# Side-chain edits to a minibinder for an IclR family regulator

A loop tyrosine, with small residues just before it and a helix nearby, marks the binding site on this IclR family transcriptional regulator from Pseudomonadota. All structures and outcomes described here come from computation, and none from experiment.

Target: MDEKKSAVLGTQSASKILRLLKIVAAHHAQGIRLKELIEASRIDKSTAHRLLACLLEEGFVERVGESKVYRLGIEPLQWGFSSAGMDALSERFRPMLMRLARISNDAVFLMVRSGDHVVCLSRVEGDHTTRAYVVEVGMRRLLGASAAGIAIMAQLPESEVDAMLQRHEAEYARQRVTIAELRGQVSRARSAGYSETRNVRIDADGVGCAFALTENYWAGISIAVAKHRSTPERLKELATLLLKEVAQVQAA

Starting binder, 93 residues: MFESLSEYISAEDRDELQDLFIEWSHANFDGDEDAARDTLLKIIEVLSRVDDGYKDKDELIDIVRRVAGGGLDANSEDFRRLRHFRLRFFSED

The two are predicted to dock like this:
């Protein structure tokens, strides 16, 4: 939807400033240089400068030292410390994640949908977790790049899924995944109630299951399985486990 | 919107139904129309044993029968309703 006007008149500037803020947030640990921020946002340079100035003035973004590197300012960071609601959600699901990791001996992830992406909210390692599983808390991935994301898309209307996939076709192609393959994976997950992914770039496969985390958020649990242990029978065993466990904790 | 089965079904039949819904999920994932249909027919058999006081009994059985006859059309209204019932059924135990 990068080039479409907002459905609400007069919100283009607000959408752009939020897009800048989201990019800065995604790079908070190392910061992001101004040039890269402008490129990633796809906002024209003069507009990006004005909106960034606003974010700096309001304390949402700060400049790191003498460089043109930006990261989150104090305002959004203090929200994280005072946000008991998100901590409560993570704590609610932690026993389930720990149980899944113990039973499977694999890495387990709680992912929350944010637009066309999932954000890792929590992870628990099993005894067989490998280096190939480089998803960390706070890391963002396209919905089609994870088993949890595929399972979430299976809960959405086909037209919405098609639009999401098309918006990111070039990025999926860089990951060696076609829109046709992704559409097939979503269709299979829609029918089955769980997803399965195979990733040729890392030595791991995944299964995932989605649920409504709250009234406003879709979430997914995924289990990442080392390829050498990823038999069809093992994946069905894990899918059975996910179907039972995720249903037990689904919000009312 | 279906009522909970919990007061209308034996513990043994509830366990069987849970296993059958998982089997149905796997058959759907595999694209095995014959296995999916056969599993749904077994689900109908278990649902027929549900206490007649369950108001949604006939409608639920009719939905399952129609899905069994319709192949793997995951976009049909009946399929969506059955999938939603499966999810709620798992969450009530």
């Amino acid at each position: 939807m990068d080039e479409k006007k907002s459905a609400v008149l007069g919100t283009q500037s607000a959408s752009k400033i939020l897009r800048l803020l989201k990019i800065v947030a995604a790079h908070h640990a190392q910061g992001i240089r101004l040039k890269e921020l402008i490129e990633a946002s796809r906002i024209d340079k003069s507009t990006a400068h004005r909106l960034l100035a606003c974010l700096l003035e309001e304390g949402f973004v700060e400049r790191v030292g003498e460089s043109k590197v930006y990261r989150l300012g104090i305002e959004p960071l203090q929200w994280g410390f005072s946000s008991a609601g998100m901590d409560a959600l993570s704590e609610r699901f932690r026993p389930m994640l720990m149980r899944l990791a113990r039973i499977s001996n694999d890495a387990v992830f709680l992912m929350v949908r944010s637009g066309d992406h999932v954000v890792c909210l929590s992870r628990v390692e099993g005894d067989h977790t490998t280096r190939a599983y480089v998803v960390e808390v706070g890391m963002r991935r396209l919905l089609g790049a994870s088993a949890a994301g595929i399972a979430i898309m299976a809960q959405l209307p086909e037209s919405e899924v098609d639009a999401m996939l098309q918006r990111h076709e070039a990025e999926y192609a860089r990951q060696r995944v076609t829109i046709a393959e992704l559409r097939g994976q979503v269709s299979r997950a829609r029918s089955a109630g769980y997803s399965e992914t195979r990733n040729v770039r890392i030595d791991a496969d995944g299964v995932g299951c989605a649920f409504a985390l709250t009234e406003n958020y879709w979430a997914g649990i995924s289990i990442a399985v080392a390829k050498h242990r990823s038999t069809p029978e093992r994946l069905k065993e894990l899918a059975t486990l996910l179907l039972k466990e995720v249903a037990q904790v689904q919000a009312a | 919107m279906f009522e909970s089965l919990s007061e209308y079904i034996s513990a043994e039949d509830r366990d069987e139904l849970q296993d059958l819904f998982i089997e149905w999920s796997h058959a759907n994932f595999d694209g095995d129309e014959d296995a999916a249909r056969d599993t749904l027919l077994k689900i109908i058999e278990v649902l027929s044993r549900v206490d007649d006081g369950y108001k949604d009994k006939d409608e639920l059985i009719d939905i399952v029968r129609r899905v069994a006859g319709g192949g793997l059309d995951a976009n049909s209204e009946d399929f969506r309703r059955l999938r939603h019932f499966r999810l709620r059924f798992f969450s009530e135990d």

That tyrosine is Tyr194. Residues discussed with numbers above 150 are the target's, and the rest are the binder's. Each mutant is built on and compared with the parent, the best design up to that point.

## 1. Positions 26, 74 and 87

Histidine 26 changes to glutamate, alanine 74 to glutamate and leucine 87 to threonine. His26, in helix 1, hydrogen-bonds to Tyr194 and Thr240 and lies against Lys236. The loop residue Ala74 touches Arg190 and Ser191, and Leu87, in helix 4, touches Gln250.

Much weaker binding is computed, and the parent stays. The mutant cannot be placed reliably, so no contacts identify the cause.

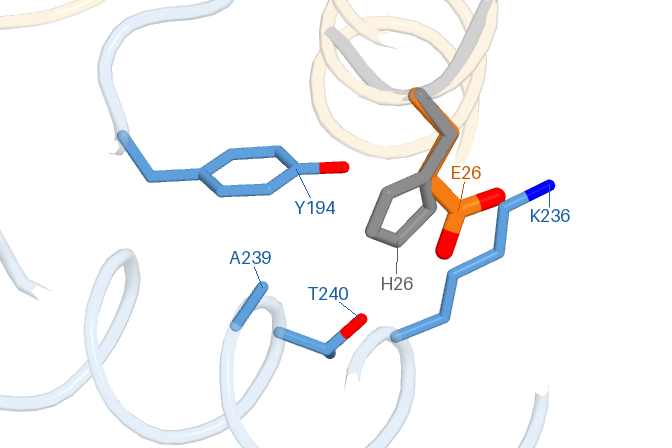
Histidine 26 to glutamate, overlaid on the parent's pose near Tyr194, Lys236 and Thr240, with old side chain gray, new orange and target blue. These views use one predicted model apiece and draw its polar contacts as dashes; the description keeps to bonds found in a majority of the models.

## 2. Positions 28 and 89

Asparagine 28 changes to glutamine and phenylalanine 89 to alanine. Asn28, in helix 1, bonds to the Ser191 backbone and touches Ala192. Phe89, in the tail, has no lasting contact.

The pair is predicted to be favorable and is carried forward. Gln28 bonds to the Ser191 side chain, while Ala89 stays unengaged. The longer amide may reach the serine better, though neither edit is tested alone.

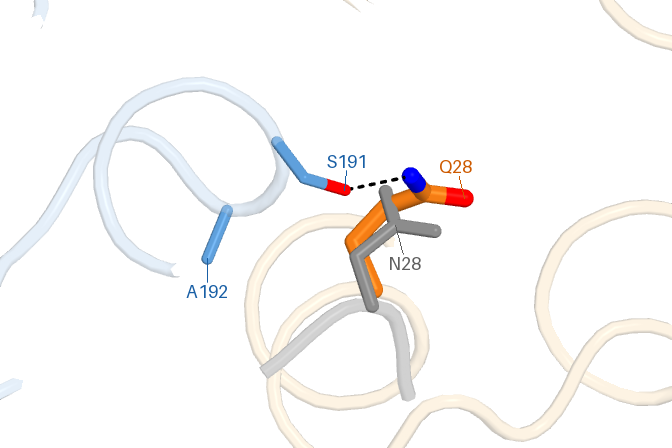
Asparagine 28 to glutamine, with target Ser191 and Ala192.

## 3. Positions 26 and 86

Histidine 26, which links Tyr194 and Thr240, changes to tryptophan. So does arginine 86, which only grazes Gly193, Leu243 and Ala247 from helix 4.

In the model, these edits seem strongly unfavorable to binding, and both are dropped. Trp26 keeps the Thr240 bond but loses the one to Tyr194, and Trp86 finds no partner. Histidine's two ring nitrogens may allow a bridge that tryptophan's single nitrogen cannot make.

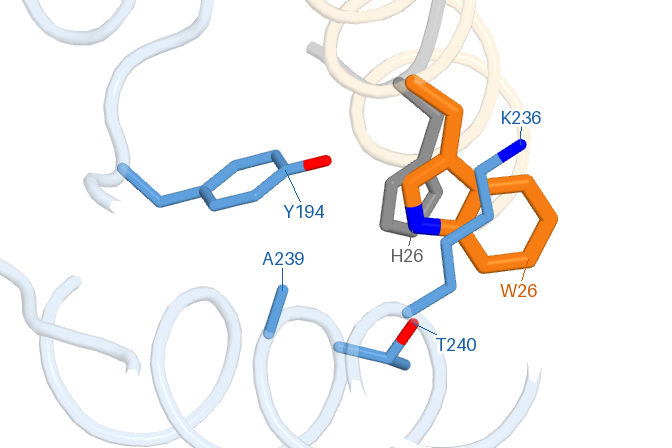
Histidine 26 to tryptophan, with target Tyr194, Lys236 and Thr240.

## 4. Positions 22 and 26

Isoleucine 22 changes to leucine and histidine 26 to glutamine. Ile22 rests against Thr240, Leu243 and Lys244, one helical turn from the bridging histidine.

Computed binding is far weaker, so the parent stands. Leu22 touches only Thr240. Gln26 bonds to Thr240 and the Lys236 backbone but leaves Tyr194. Either the reduced packing or the missing tyrosine contact could be responsible.

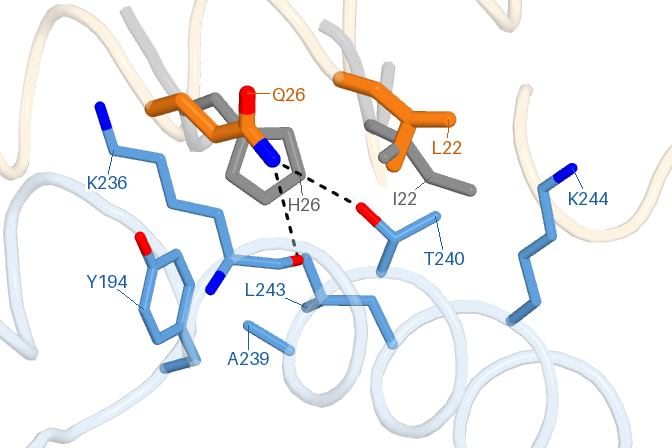
Isoleucine 22 to leucine and histidine 26 to glutamine, with target Tyr194, Lys236, Thr240, Leu243 and Lys244.

## 5. Positions 25 and 28

Serine 25 changes to proline and glutamine 28 to tyrosine. Ser25 bonds to the Ala192 backbone and touches Tyr194, and Gln28 bonds to Ser191.

The prediction is very unfavorable, and neither edit is kept. No dependable binding geometry emerges. Proline lacks serine's hydroxyl and may distort helix 1, while tyrosine may be too bulky here.

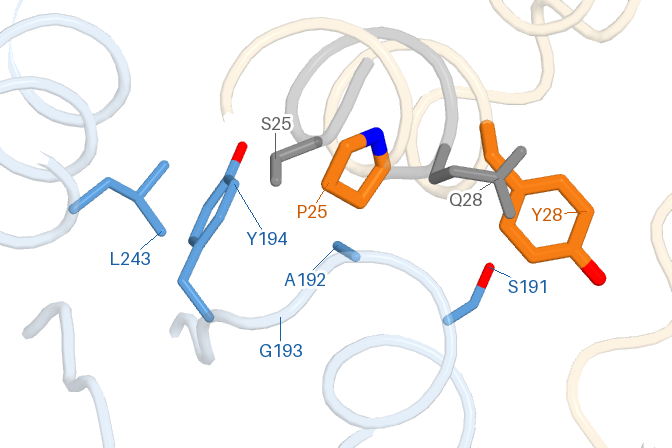
Serine 25 to proline and glutamine 28 to tyrosine, overlaid on the parent's pose near Ser191, Ala192 and Tyr194.

## 6. Positions 22 and 29

Isoleucine 22, against the Thr240 helix, changes to valine. Phenylalanine 29, which covers Arg188, Ala192, Tyr194 and Glu196 from helix 1, changes to tryptophan.

Together they appear to favor binding in the model, and this mutant becomes the parent. Val22 retains isoleucine's partners. Trp29 adds Ser195 and a backbone bond to Arg188, while Asp19 gains a salt bridge with Lys244. The larger ring plausibly fills this patch better, although valine may contribute.

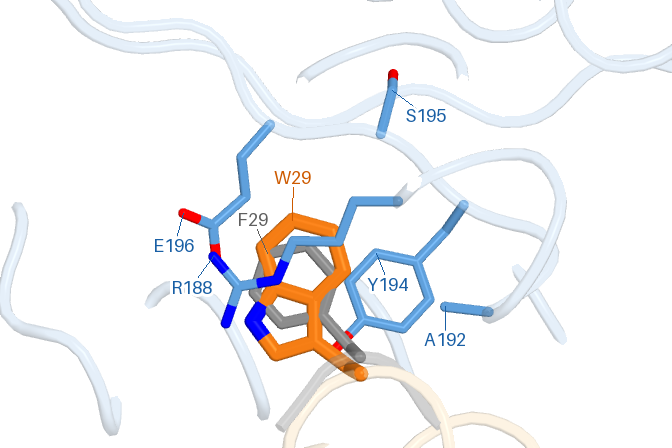
Phenylalanine 29 to tryptophan, with target Arg188, Ala192, Tyr194, Ser195 and Glu196.

## 7. Positions 25, 28 and 79

Serine 25 changes to arginine, glutamine 28 back to asparagine, and phenylalanine 79 to tyrosine. Ser25 bonds to Ala192, while Gln28 and the helix 4 residue Phe79 both meet Ser191.

Much weaker binding is predicted, and the edits are discarded. The binder's placement is uncertain. Since the starting design accommodates Asn28, suspicion falls on the other edits, particularly a long arginine where serine sits close to the target backbone.

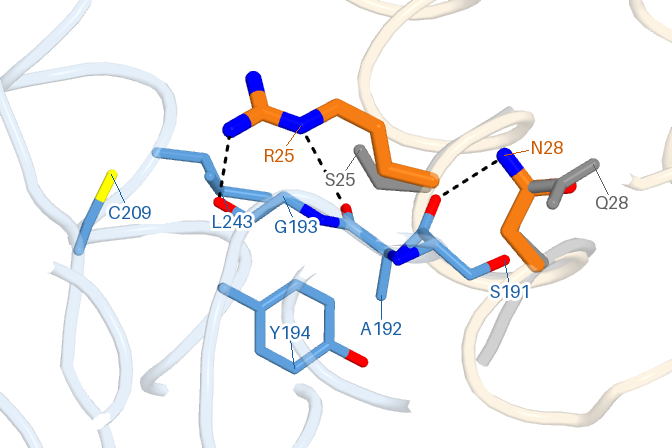
Serine 25 to arginine and glutamine 28 to asparagine, with target Ser191, Ala192, Tyr194 and Leu243.

## 8. Positions 30 and 87

Aspartate 30 changes to leucine and leucine 87 to lysine. Asp30, in helix 1, forms a salt bridge with Lys236, and Leu87 now lies against Trp218.

The computed effect is unfavorable, leaving the parent in place. Leu30 makes no lasting contact, and Lys87 trades Trp218 for a hydrogen bond to Gln155. That bond probably cannot repay the lost charge pairing and nonpolar contact.

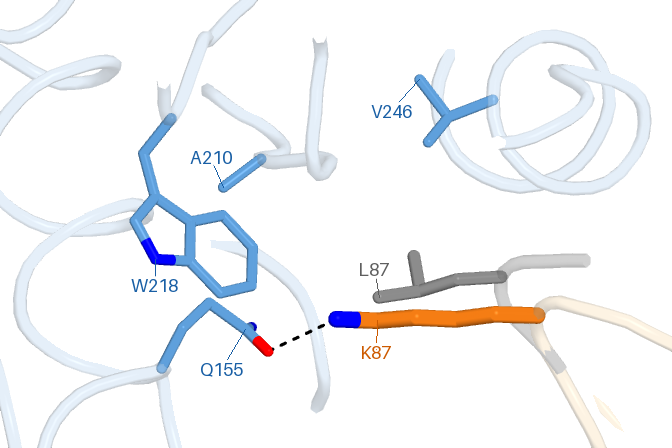
Leucine 87 to lysine, with target Gln155, Ala210, Trp218 and Val246.

## 9. Positions 18 and 84

Glutamine 18 changes to glutamate and histidine 84 to lysine. Gln18, in helix 1, brushes Lys244, Ala247 and Gln248. His84, in helix 4, bonds to Gln155.

The edits seem largely inconsequential for predicted binding and are not retained. Glu18 gains a bond to Gln248 while Lys84 loses the one to Gln155, so the effects may cancel.

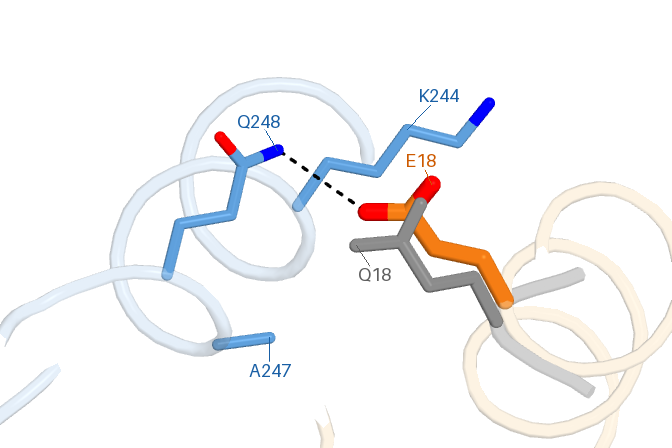
Glutamine 18 to glutamate, with target Lys244, Ala247 and Gln248.

## 10. Positions 75 and 83

Asparagine 75 and arginine 83 both change to threonine. Asn75 bonds to Arg190 from a loop, and Arg83 reaches from helix 4 to the Ser191 and Ala192 backbone.

Binding is computed to weaken, and the parent remains. Thr75 loses contact, Thr83 only touches Gln155, and His26 loses its Tyr194 bond. Threonine may be too short at one or both positions.

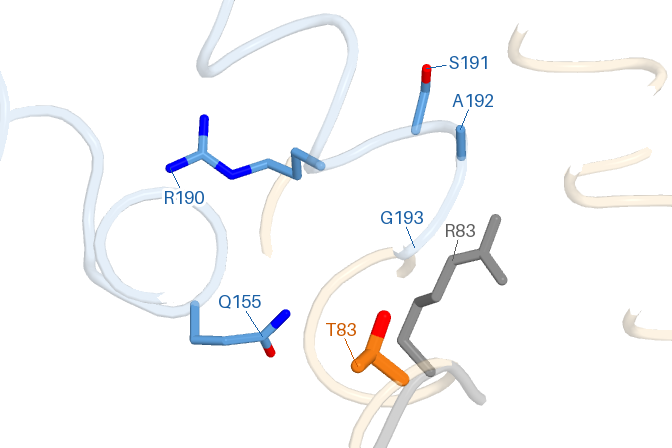
Arginine 83 to threonine, with target Gln155, Arg190, Ser191 and Ala192.

## 11. Positions 22 and 87

Valine 22, against Thr240, Leu243 and Lys244, changes to serine. Leucine 87, against Trp218, changes to methionine.

Essentially no effect is predicted, and the parent is kept. Ser22 only skims the target helix, whereas Met87 touches Gln155, Phe211 and Trp218. Methionine's wider reach may offset the packing lost with serine.

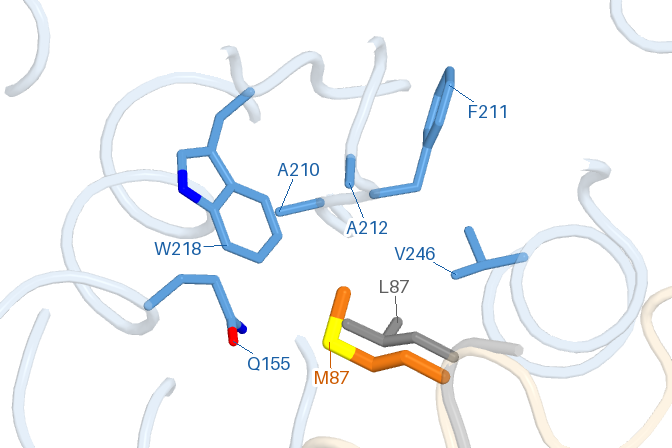
Leucine 87 to methionine, with target Gln155, Phe211 and Trp218.

## 12. Positions 84 and 91

Histidine 84, bonded to Gln155, changes to tryptophan. Serine 91, which touches Gln250 from the tail, changes to glutamate.

The combination appears unfavorable to modelled binding and is set aside. Trp84 meets Ala212 and Trp218, and Glu91 still touches Gln250. However, His26 loses its Tyr194 bond, suggesting that the added bulk shifts the binder.

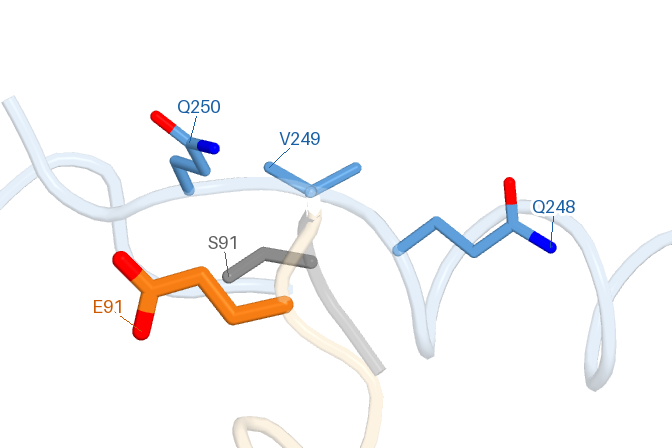
Serine 91 to glutamate, with target Gln248, Val249 and Gln250.

## 13. Positions 75, 91 and 92

Asparagine 75 changes to leucine, serine 91 to alanine and glutamate 92 to lysine. Asn75 bonds to Arg190, Ser91 touches Gln250, and Glu92 just brushes it.

Tighter binding is computed, making this the parent. Leu75 rests against Glu158 and Arg190, the Ala91 backbone bonds to that of Ala247, and the Lys92 backbone bonds to Gln250. Added packing and a better seated tail may both help. Arg83 moves to Gln155, so its earlier backbone bonds seem dispensable.

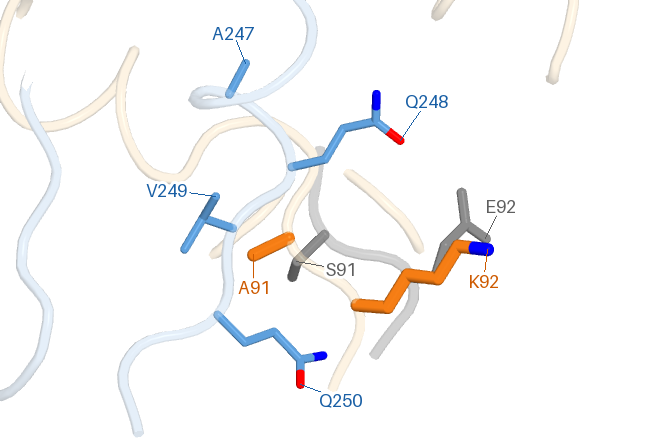
Serine 91 to alanine and glutamate 92 to lysine, with target Ala247 and Gln250.

## 14. Positions 89, 90 and 92

Alanine 89 changes to leucine, and both phenylalanine 90 and lysine 92 to isoleucine. Ala89 grazes Ala247, while the Phe90 and Lys92 backbones bond to Ala247 and Gln250, respectively.

The predicted effect is strongly unfavorable, and the parent is retained. Both backbone bonds disappear, and the new side chains make little contact. Their branching may prevent the tail from settling against the target.

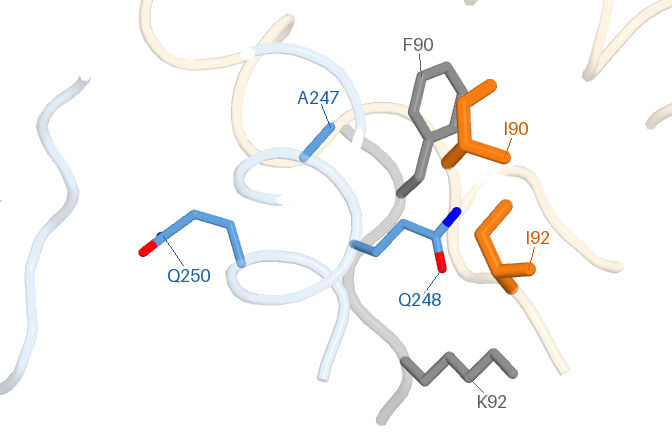
Phenylalanine 90 and lysine 92 to isoleucine, with target Ala247, Gln248 and Gln250.

## What the predictions favor

The best design is mutant 13, which includes the edits of mutants 2 and 6. It is predicted to bind far better than the starting design, with a confidently modelled interface.

Final binder: MFESLSEYISAEDRDELQDLFVEWSHAQWDGDEDAARDTLLKIIEVLSRVDDGYKDKDELIDIVRRVAGGGLDALSEDFRRLRHFRLRAFAKD

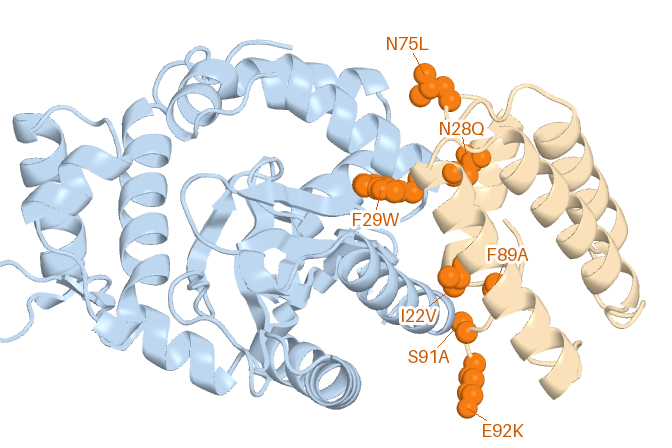
The final complex, with target pale blue, binder pale orange and side chains that differ from the start as orange spheres.

Because edits come in groups, preferences at single positions are inferences. Helix 1 carries most of the interface. The predictions favor histidine at 26 to bridge Tyr194 and Thr240, a small serine at 25, glutamine at 28 beside Ser191, and a broad aromatic ring at 29. Valine suits 22, and aspartates at 19 and 30 pair with Lys244 and Lys236.

Elsewhere, the predictions favor leucine at 75, a long polar side chain at 83, leucine or methionine at 87 against Trp218, and a tail whose backbone can reach Ala247 and Gln250. They argue against replacing His26 or Ser25, removing the charge at 30, and filling the tail with branched hydrophobic residues.